Side-chain changes in a minibinder against a DjlA N-terminal domain protein

The surface covered by this binder was a mostly helical face of a co-chaperone DjlA N-terminal domain-containing protein from unclassified Elusimicrobiota, with hydrophobic side chains lying among charged ones. The 93-residue binder met it through helices 1 and 3.

Target sequence: MEEKHIETPADAVMAVAVLAVQSDGQIQEAELDRLAALANINPLFEAVADKRAYVQGIVALVGGQPPETVLSKAYRMLPSHLRESAYAWAAELVETDDKVTDAERAFMEKLRRALDISEPFKKQVSSMMAILKRR

Starting binder: SEAEELVDEMEELLERMAEEVVEAKRSGKKERKRLVKKFKKAQKAFKEREAEIAKIIDEASEETRKRVRSLSVMSEVLSNYMNRRILPRDDSQ

Folding the sequences together gives this model.
Amino acid sequence: MEEKHIETPADAVMAVAVLAVQSDGQIQEAELDRLAALANINPLFEAVADKRAYVQGIVALVGGQPPETVLSKAYRMLPSHLRESAYAWAAELVETDDKVTDAERAFMEKLRRALDISEPFKKQVSSMMAILKRR
Amino acid sequence: SEAEELVDEMEELLERMAEEVVEAKRSGKKERKRLVKKFKKAQKAFKEREAEIAKIIDEASEETRKRVRSLSVMSEVLSNYMNRRILPRDDSQ
């Protein structure tokens, strides 16, 4: 089996999503289901036939590399608007009804720096997530 | 300007979408379905403005171009939130 690489912007966005879900630990079935659901509803993944198999492939790809290498590849692969999209999706994935963990918070700051996300955009995302949690 | 008017409309639609998501979270099944329909209508209107501004975006200021990108990404986040957090509650029994 050929080694899979991050080859498309979709691959990069999903790889970032996988890292976000992993920030608390290893991915289990529930996390795979959420990532597959993301692939089912986001138009970026429209061409992917088997969303669950696709996600599992990206999980394997991410698990075979240091997170910093994955993020560096994502930065080079993604134009700025898709870097912002990947950041916003990651923020939504780490947000729960419970508080965000220290590990998730650290990951989000690492992600912001790695994808060159501006402070104003970070603040917009944070404000939206806060609104969605409170009401 | 025309670009600024479109961006202002996009921002207004985004706020409406956010309000509809928040209301849908705390609503019963019947009212939630109504709010999801309103959300989708606002989302369609947002995408129409997005397409319209794309025709003139090269002539807009860098500030305006950054506003458009930010609003577009926030629209994606709200759509994901609706699809992941709200719609499964209605579709799963």
């Amino acid at each position: 089996m050929e080694e899979k690489h991050i080859e498309t912007p979709a691959d990069a966005v999903m790889a970032v999503a996988v890292l976000a879900v992993q920030s608390d630990g290893q991915i289990q079935e529930a996390e795979l289901d959420r990532l597959a659901a993301l692939a089912n509803i986001n138009p970026l993944f429209e061409a992917v036939a088997d969303k669950r198999a696709y996600v599992q492939g990206i999980v394997a790809l991410v698990g075979g590399q240091p997170p910093e290498t994955v993020l560096s590849k994502a930065y080079r692969m993604l134009p700025s608007h898709l870097r912002e999209s990947a950041y916003a999706w990651a923020a939504e994935l780490v947000e729960t009804d419970d508080k965000v963990t220290d590990a998730e918070r650290a990951f989000m700051e690492k992600l912001r720096r790695a994808l060159d996300i501006s402070e104003p955009f970070k603040k917009q995302v944070s404000s939206m997530m806060a609104i969605l949690k409170r009401r | 300007s025309e670009a600024e008017e479109l961006v202002d409309e996009m921002e207004e639609l985004l706020e409406r979408m956010a309000e509809e998501v928040v209301e849908a979270k705390r609503s019963g099944k019947k009212e939630r379905k109504r709010l999801v329909k309103k959300f989708k209508k606002a989302q369609k209107a947002f995408k129409e403005r997005e397409a319209e501004i794309a025709k003139i975006i090269d002539e807009a200021s860098e500030e305006t171009r950054k506003r458009v990108r930010s609003l577009s990404v926030m629209s994606e986040v709200l759509s994901n939130y609706m699809n992941r957090r709200i719609l499964p509650r209605d579709d799963s029994q």

All structures and binding changes here came from computer prediction, and none was measured. Each variant changed the binder and was compared with the parent sequence, meaning the best design up to that point.

1. Asn80Trp replaced a helix 3 residue that lay against the target's Trp89 and hydrogen-bonded to its Glu92. With this change, the binder was predicted to bind less tightly. The complex could not be placed with confidence, so lost hydrogen bonding and excess bulk were only possible explanations.

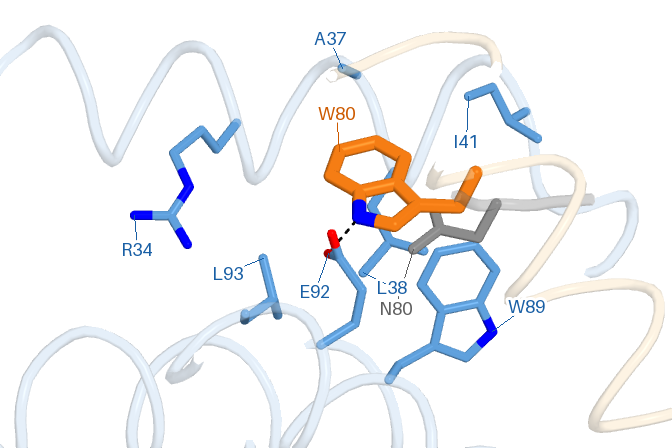
Asn80Trp near the target's Ile41, Trp89 and Glu92, with the old side chain gray, the new one orange and target residues blue. In every panel, a dashed line is a polar contact in that particular model; a bond that most other predictions lack is treated as absent in the text.

2. Asn80Asp put a negative charge at the same site beside the target's Trp89 and Glu92. Predicted binding trailed that of the parent sequence, again with no reliable arrangement of the complex. Aspartate matches asparagine in size but lacks its hydrogen-bond donor, and Glu92 may have repelled it.

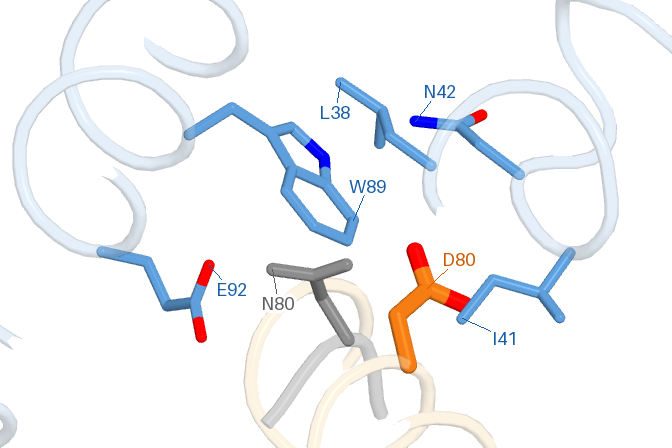
Asn80Asp with the target's Leu38, Trp89 and Glu92.

3. Arg84Met removed a helix 3 arginine that formed a salt bridge with the target's Glu92 but also pressed against the like-charged Arg34. The model showed essentially no change in affinity, and the change was not kept. Methionine touched the target's Asp33, Arg34 and Ala37, while binder Glu76 gained a hydrogen bond to Trp89. Losing an attraction and a repulsion together may have evened out.

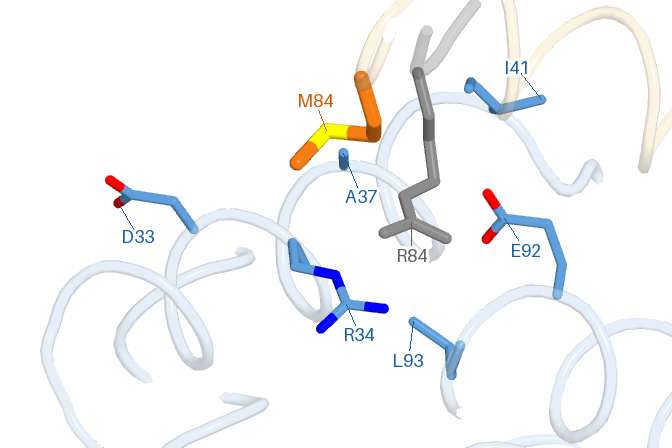
Arg84Met with the target's Asp33, Arg34, Ala37 and Glu92.

4. Lys66Phe altered a helix 3 residue that had no stable contact with the target. In its presence, predicted binding was greatly enhanced, and this became the parent sequence. The ring settled against the target's Pro120, Phe121 and Gln124, and binder Arg69 traded contact with His81 for a salt bridge to Glu84. The likely benefit was covering an unused, largely nonpolar patch.

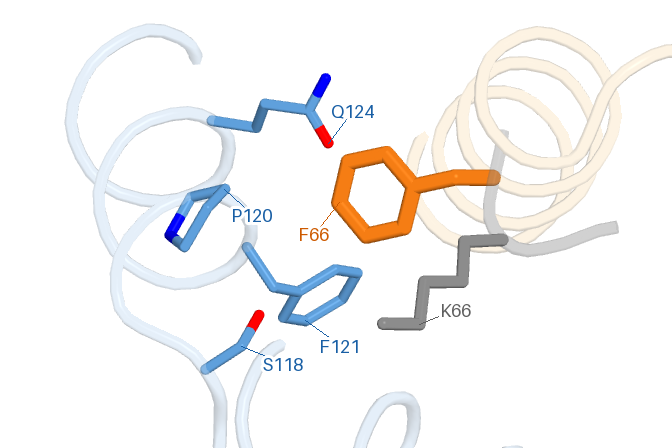
Lys66Phe with the target's Pro120, Phe121 and Gln124.

5. Phe66Leu exchanged that ring, resting on the target's Pro120, Phe121 and Gln124, for a smaller hydrophobic group. The complex was predicted to form less readily. Leucine held no lasting contact, suggesting that the patch called for the reach or flat face of a ring as well as nonpolar character.

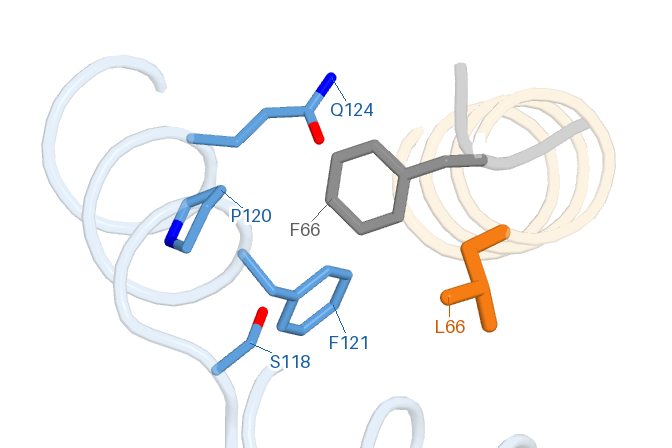
Phe66Leu with the target's Pro120, Phe121 and Gln124.

6. Val22Phe enlarged a helix 1 residue that touched the target's Ile131. The binder appeared to bind less tightly in the model. Phenylalanine lay against the target's Arg134 and Arg135 instead, and binder Glu19 gained a salt bridge to Arg134. These loop contacts were perhaps a poor substitute for a compact hydrophobic one.

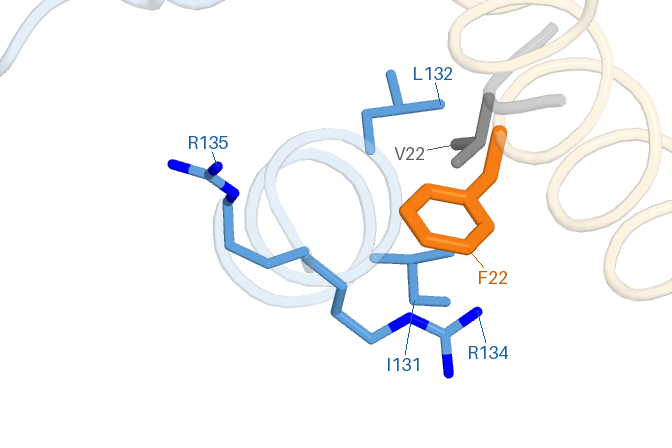
Val22Phe with the target's Ile131, Arg134 and Arg135.

7. Arg69Pro replaced the helix 3 residue paired with the target's Glu84. Computed binding fell far behind that of the parent sequence, and the binder's placement was uncertain. Proline cannot make the salt bridge and lacks the backbone NH that a helix needs, so either effect could have contributed.

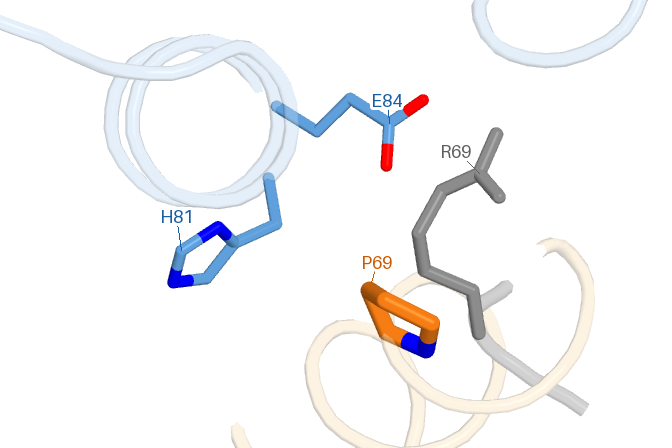
Arg69Pro with the target's His81 and Glu84.

8. Tyr81Asn shortened a helix 3 side chain that leaned on the target's Glu92 and Leu132. The prediction was a large gain in affinity, making this the parent sequence. Asparagine kept both contacts and added a hydrogen bond to Glu92, which plausibly suited the acidic site better. Elsewhere, binder Ser70 lost its hydrogen bond to Gln124, and binder Arg85 lost both a salt bridge to Glu92 and an unfavorable approach to Arg34.

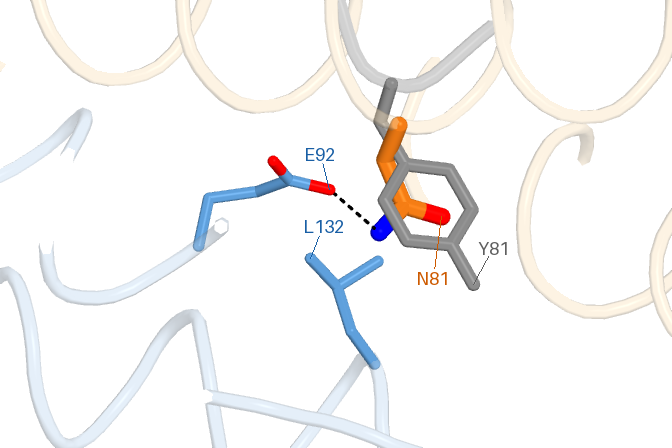
Tyr81Asn with the target's Glu92 and Leu132.

9. Asn81His replaced the amide that hydrogen-bonded to the target's Glu92 and touched its Leu132. Modelled binding was diminished. Histidine made the same contacts, hydrogen bond included, so the contacts did not explain the drop.

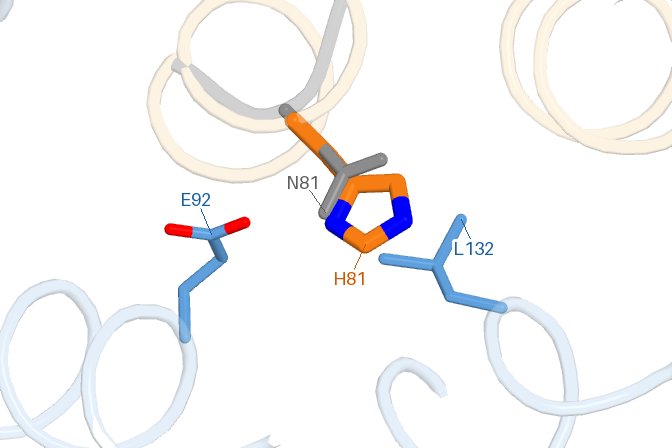
Asn81His with the target's Glu92 and Leu132.

10. Met74Leu changed a helix 3 residue nestled among the target's Phe121, Gln124, Val125 and Met128. The complex was predicted to form far less readily. Leucine reached only Val125 and Met128, and binder Val73 lost contact with Ser85. New contacts from binder Ala18, Arg26 and Ser70 did not compensate. Methionine's longer, unbranched chain probably fitted this surface better.

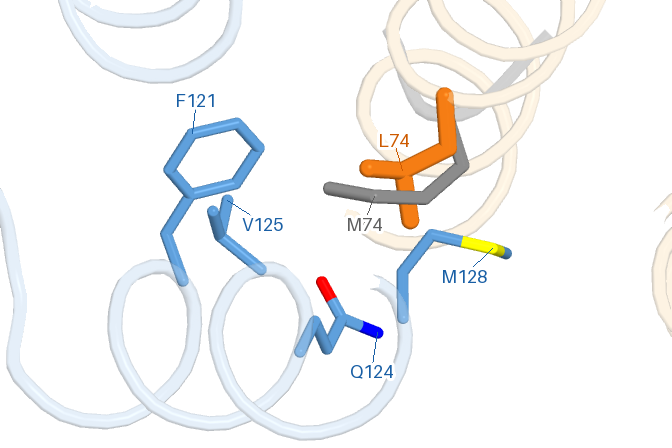
Met74Leu with the target's Phe121, Gln124, Val125 and Met128.

11. Asn80Tyr enlarged a residue that, in the current parent sequence, touched the target's Leu38. The binder was predicted to bind less tightly. Tyrosine spread across the target's Ala37, Leu38, Ile41, Trp89 and Glu92 and hydrogen-bonded to the Arg34 backbone. However, binder Val77 left Ala88 and Asn81 stopped packing against Glu92, so the ring may have gained its contacts by displacing its neighbors.

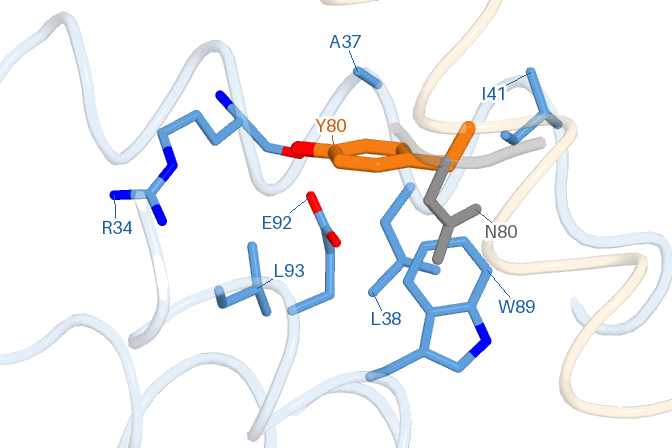
Asn80Tyr with the target's Arg34, Ala37, Leu38, Ile41, Trp89 and Glu92.

12. Val21Phe, Ser70Leu and Asn81Arg came together. On the target, Val21 had touched Leu132, Ser70 had grazed Phe121 and Gln124, and Asn81 had met Glu92 and Leu132. Predicted binding surpassed that of the parent sequence, and all three were carried forward. Phe21 stayed on Leu132, Leu70 sat against Phe121 and Gln124, and Arg81 formed salt bridges with Glu92, Glu95 and Asp98. Binder Lys25 and Arg26 gained hydrogen bonds to the backbone of Arg134 and Arg135, while Val22 moved from Ile131 to Arg134, and Val73 and Met74 left Phe121. Both charge pairing and packing could have helped, and this variant did not separate them.

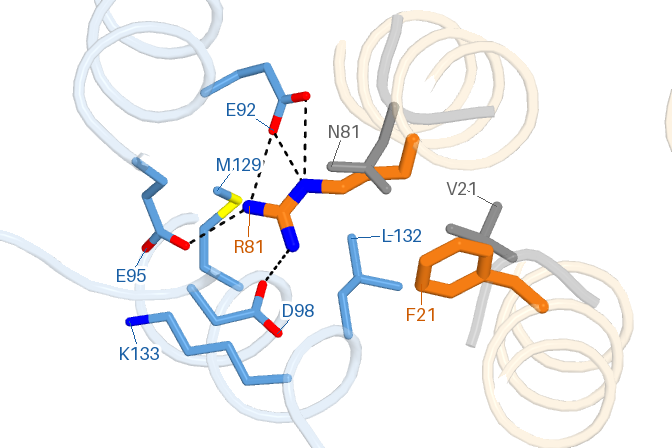
Asn81Arg and Val21Phe with the target's Glu92, Glu95, Asp98 and Leu132.

13. Arg81His replaced the arginine bridging the target's Glu92, Glu95 and Asp98. The computed result was a loss in affinity. Histidine hydrogen-bonded to Glu92 and touched Leu132 but made no salt bridges, and binder Arg85 also lost its pairing with Asp98. Being shorter and mostly neutral, histidine probably served this acidic cluster less well than arginine.

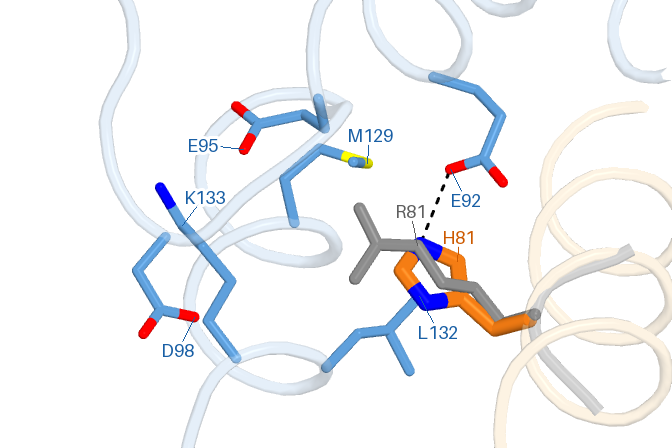
Arg81His with the target's Glu92, Glu95, Asp98 and Leu132.

14. Leu70Phe enlarged the helix 3 residue lying on the target's Phe121 and Gln124. Binding appeared unaffected in the prediction, so leucine stayed. The ring kept those contacts and also reached Val125, suggesting that the site had room for extra bulk but did not reward it.

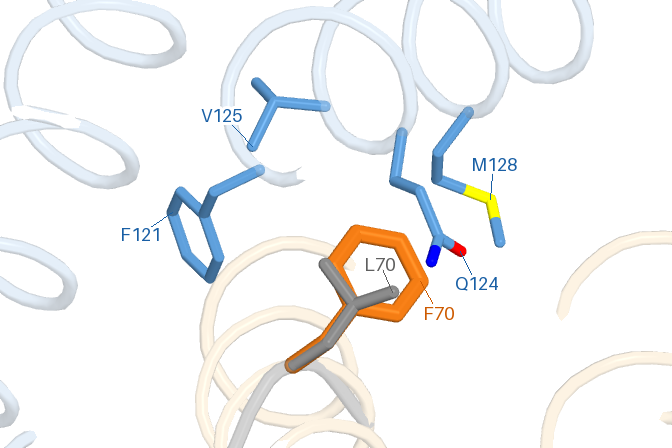
Leu70Phe with the target's Phe121, Gln124 and Val125.

15. Arg26Leu, Phe66Leu and Arg85His were combined. Arg26 had touched the target's Arg135 and hydrogen-bonded to its backbone, Phe66 had covered Pro120 and Phe121, and Arg85 had paired with Asp98. The modelled complex formed far less readily. Leu26 still touched Arg135 but lost the hydrogen bond, Leu66 only brushed Glu84 and Phe121, and His85 had no persistent partner. Binder Arg81 also lost its bridges to Glu95 and Asp98. Phe66Leu had been unfavorable alone and likely contributed, but the other changes' shares were unknown.

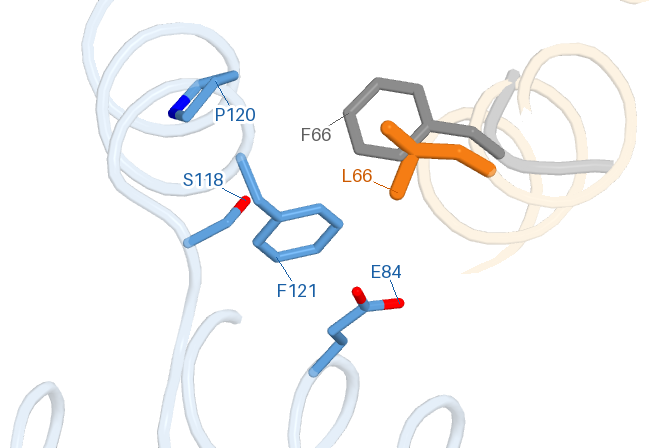
Phe66Leu with the target's Glu84, Pro120 and Phe121.

16. Val73Ile, Met74Leu and Glu76Met were all in helix 3. On the target, Val73 had touched Ser85 and Ala88, Met74 had touched Met128, and Glu76 had lain against Ile41 and hydrogen-bonded to Asn42 and Trp89. With these changes, the binder was predicted to bind far less tightly. Ile73 met Glu84, Ser85 and Phe121, Leu74 stayed on Met128, and Met76 touched Asn42 and Pro43 without hydrogen bonds. Binder Arg84 also came near the like-charged Arg34. Met74Leu had been costly alone in an earlier parent sequence, so the lost hydrogen bonds could not be singled out.

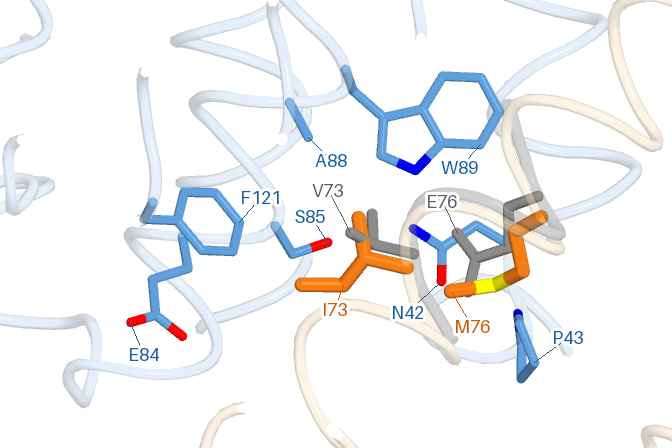
Glu76Met and Val73Ile with the target's Asn42, Pro43, Ser85, Trp89 and Phe121.

The best design overall was variant 12, which differed from the start by Val21Phe, Lys66Phe, Ser70Leu and Tyr81Arg. Its predicted binding was far better than the starting binder's, and its interface was modelled with confidence.

Final binder: SEAEELVDEMEELLERMAEEFVEAKRSGKKERKRLVKKFKKAQKAFKEREAEIAKIIDEASEETRFRVRLLSVMSEVLSNRMNRRILPRDDSQ

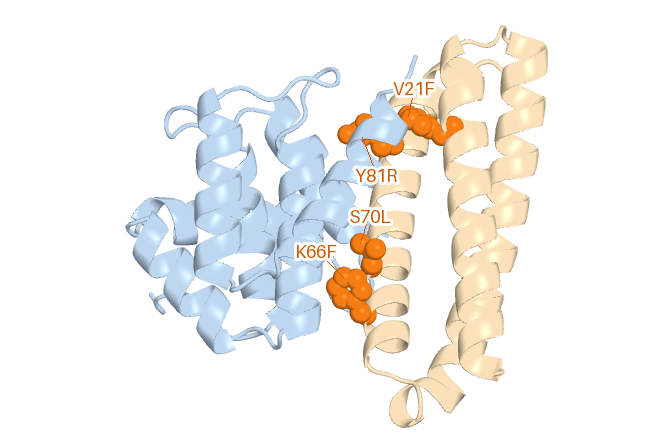
The whole final complex, with the target pale blue, the binder pale orange and side chains that differ from the start as orange spheres.

For this target, the predictions favored hydrophobic cover along the helix running from Pro120 to Leu132. That meant an aromatic ring at binder position 66, leucine or phenylalanine at 70, and methionine at 74. Binder Phe21 and Leu78 covered Leu132, though neither was tested alone.

Around the target's acidic Glu92, Glu95 and Asp98, the predictions favored arginine at binder position 81, with asparagine also preferred to tyrosine or histidine, and a small neutral amide at 80. Binder Arg85 added a salt bridge there, while position 84 tolerated methionine. The best design also kept binder Arg69 paired with Glu84, Glu76 hydrogen-bonded to Asn42 and Trp89, and Lys25 and Arg26 holding the backbone near the target's C-terminus.

The choices to avoid, according to the predictions, were leucine at 66 or 74, proline at 69, phenylalanine at 22, histidine at 81, and large rings or a negative charge at 80.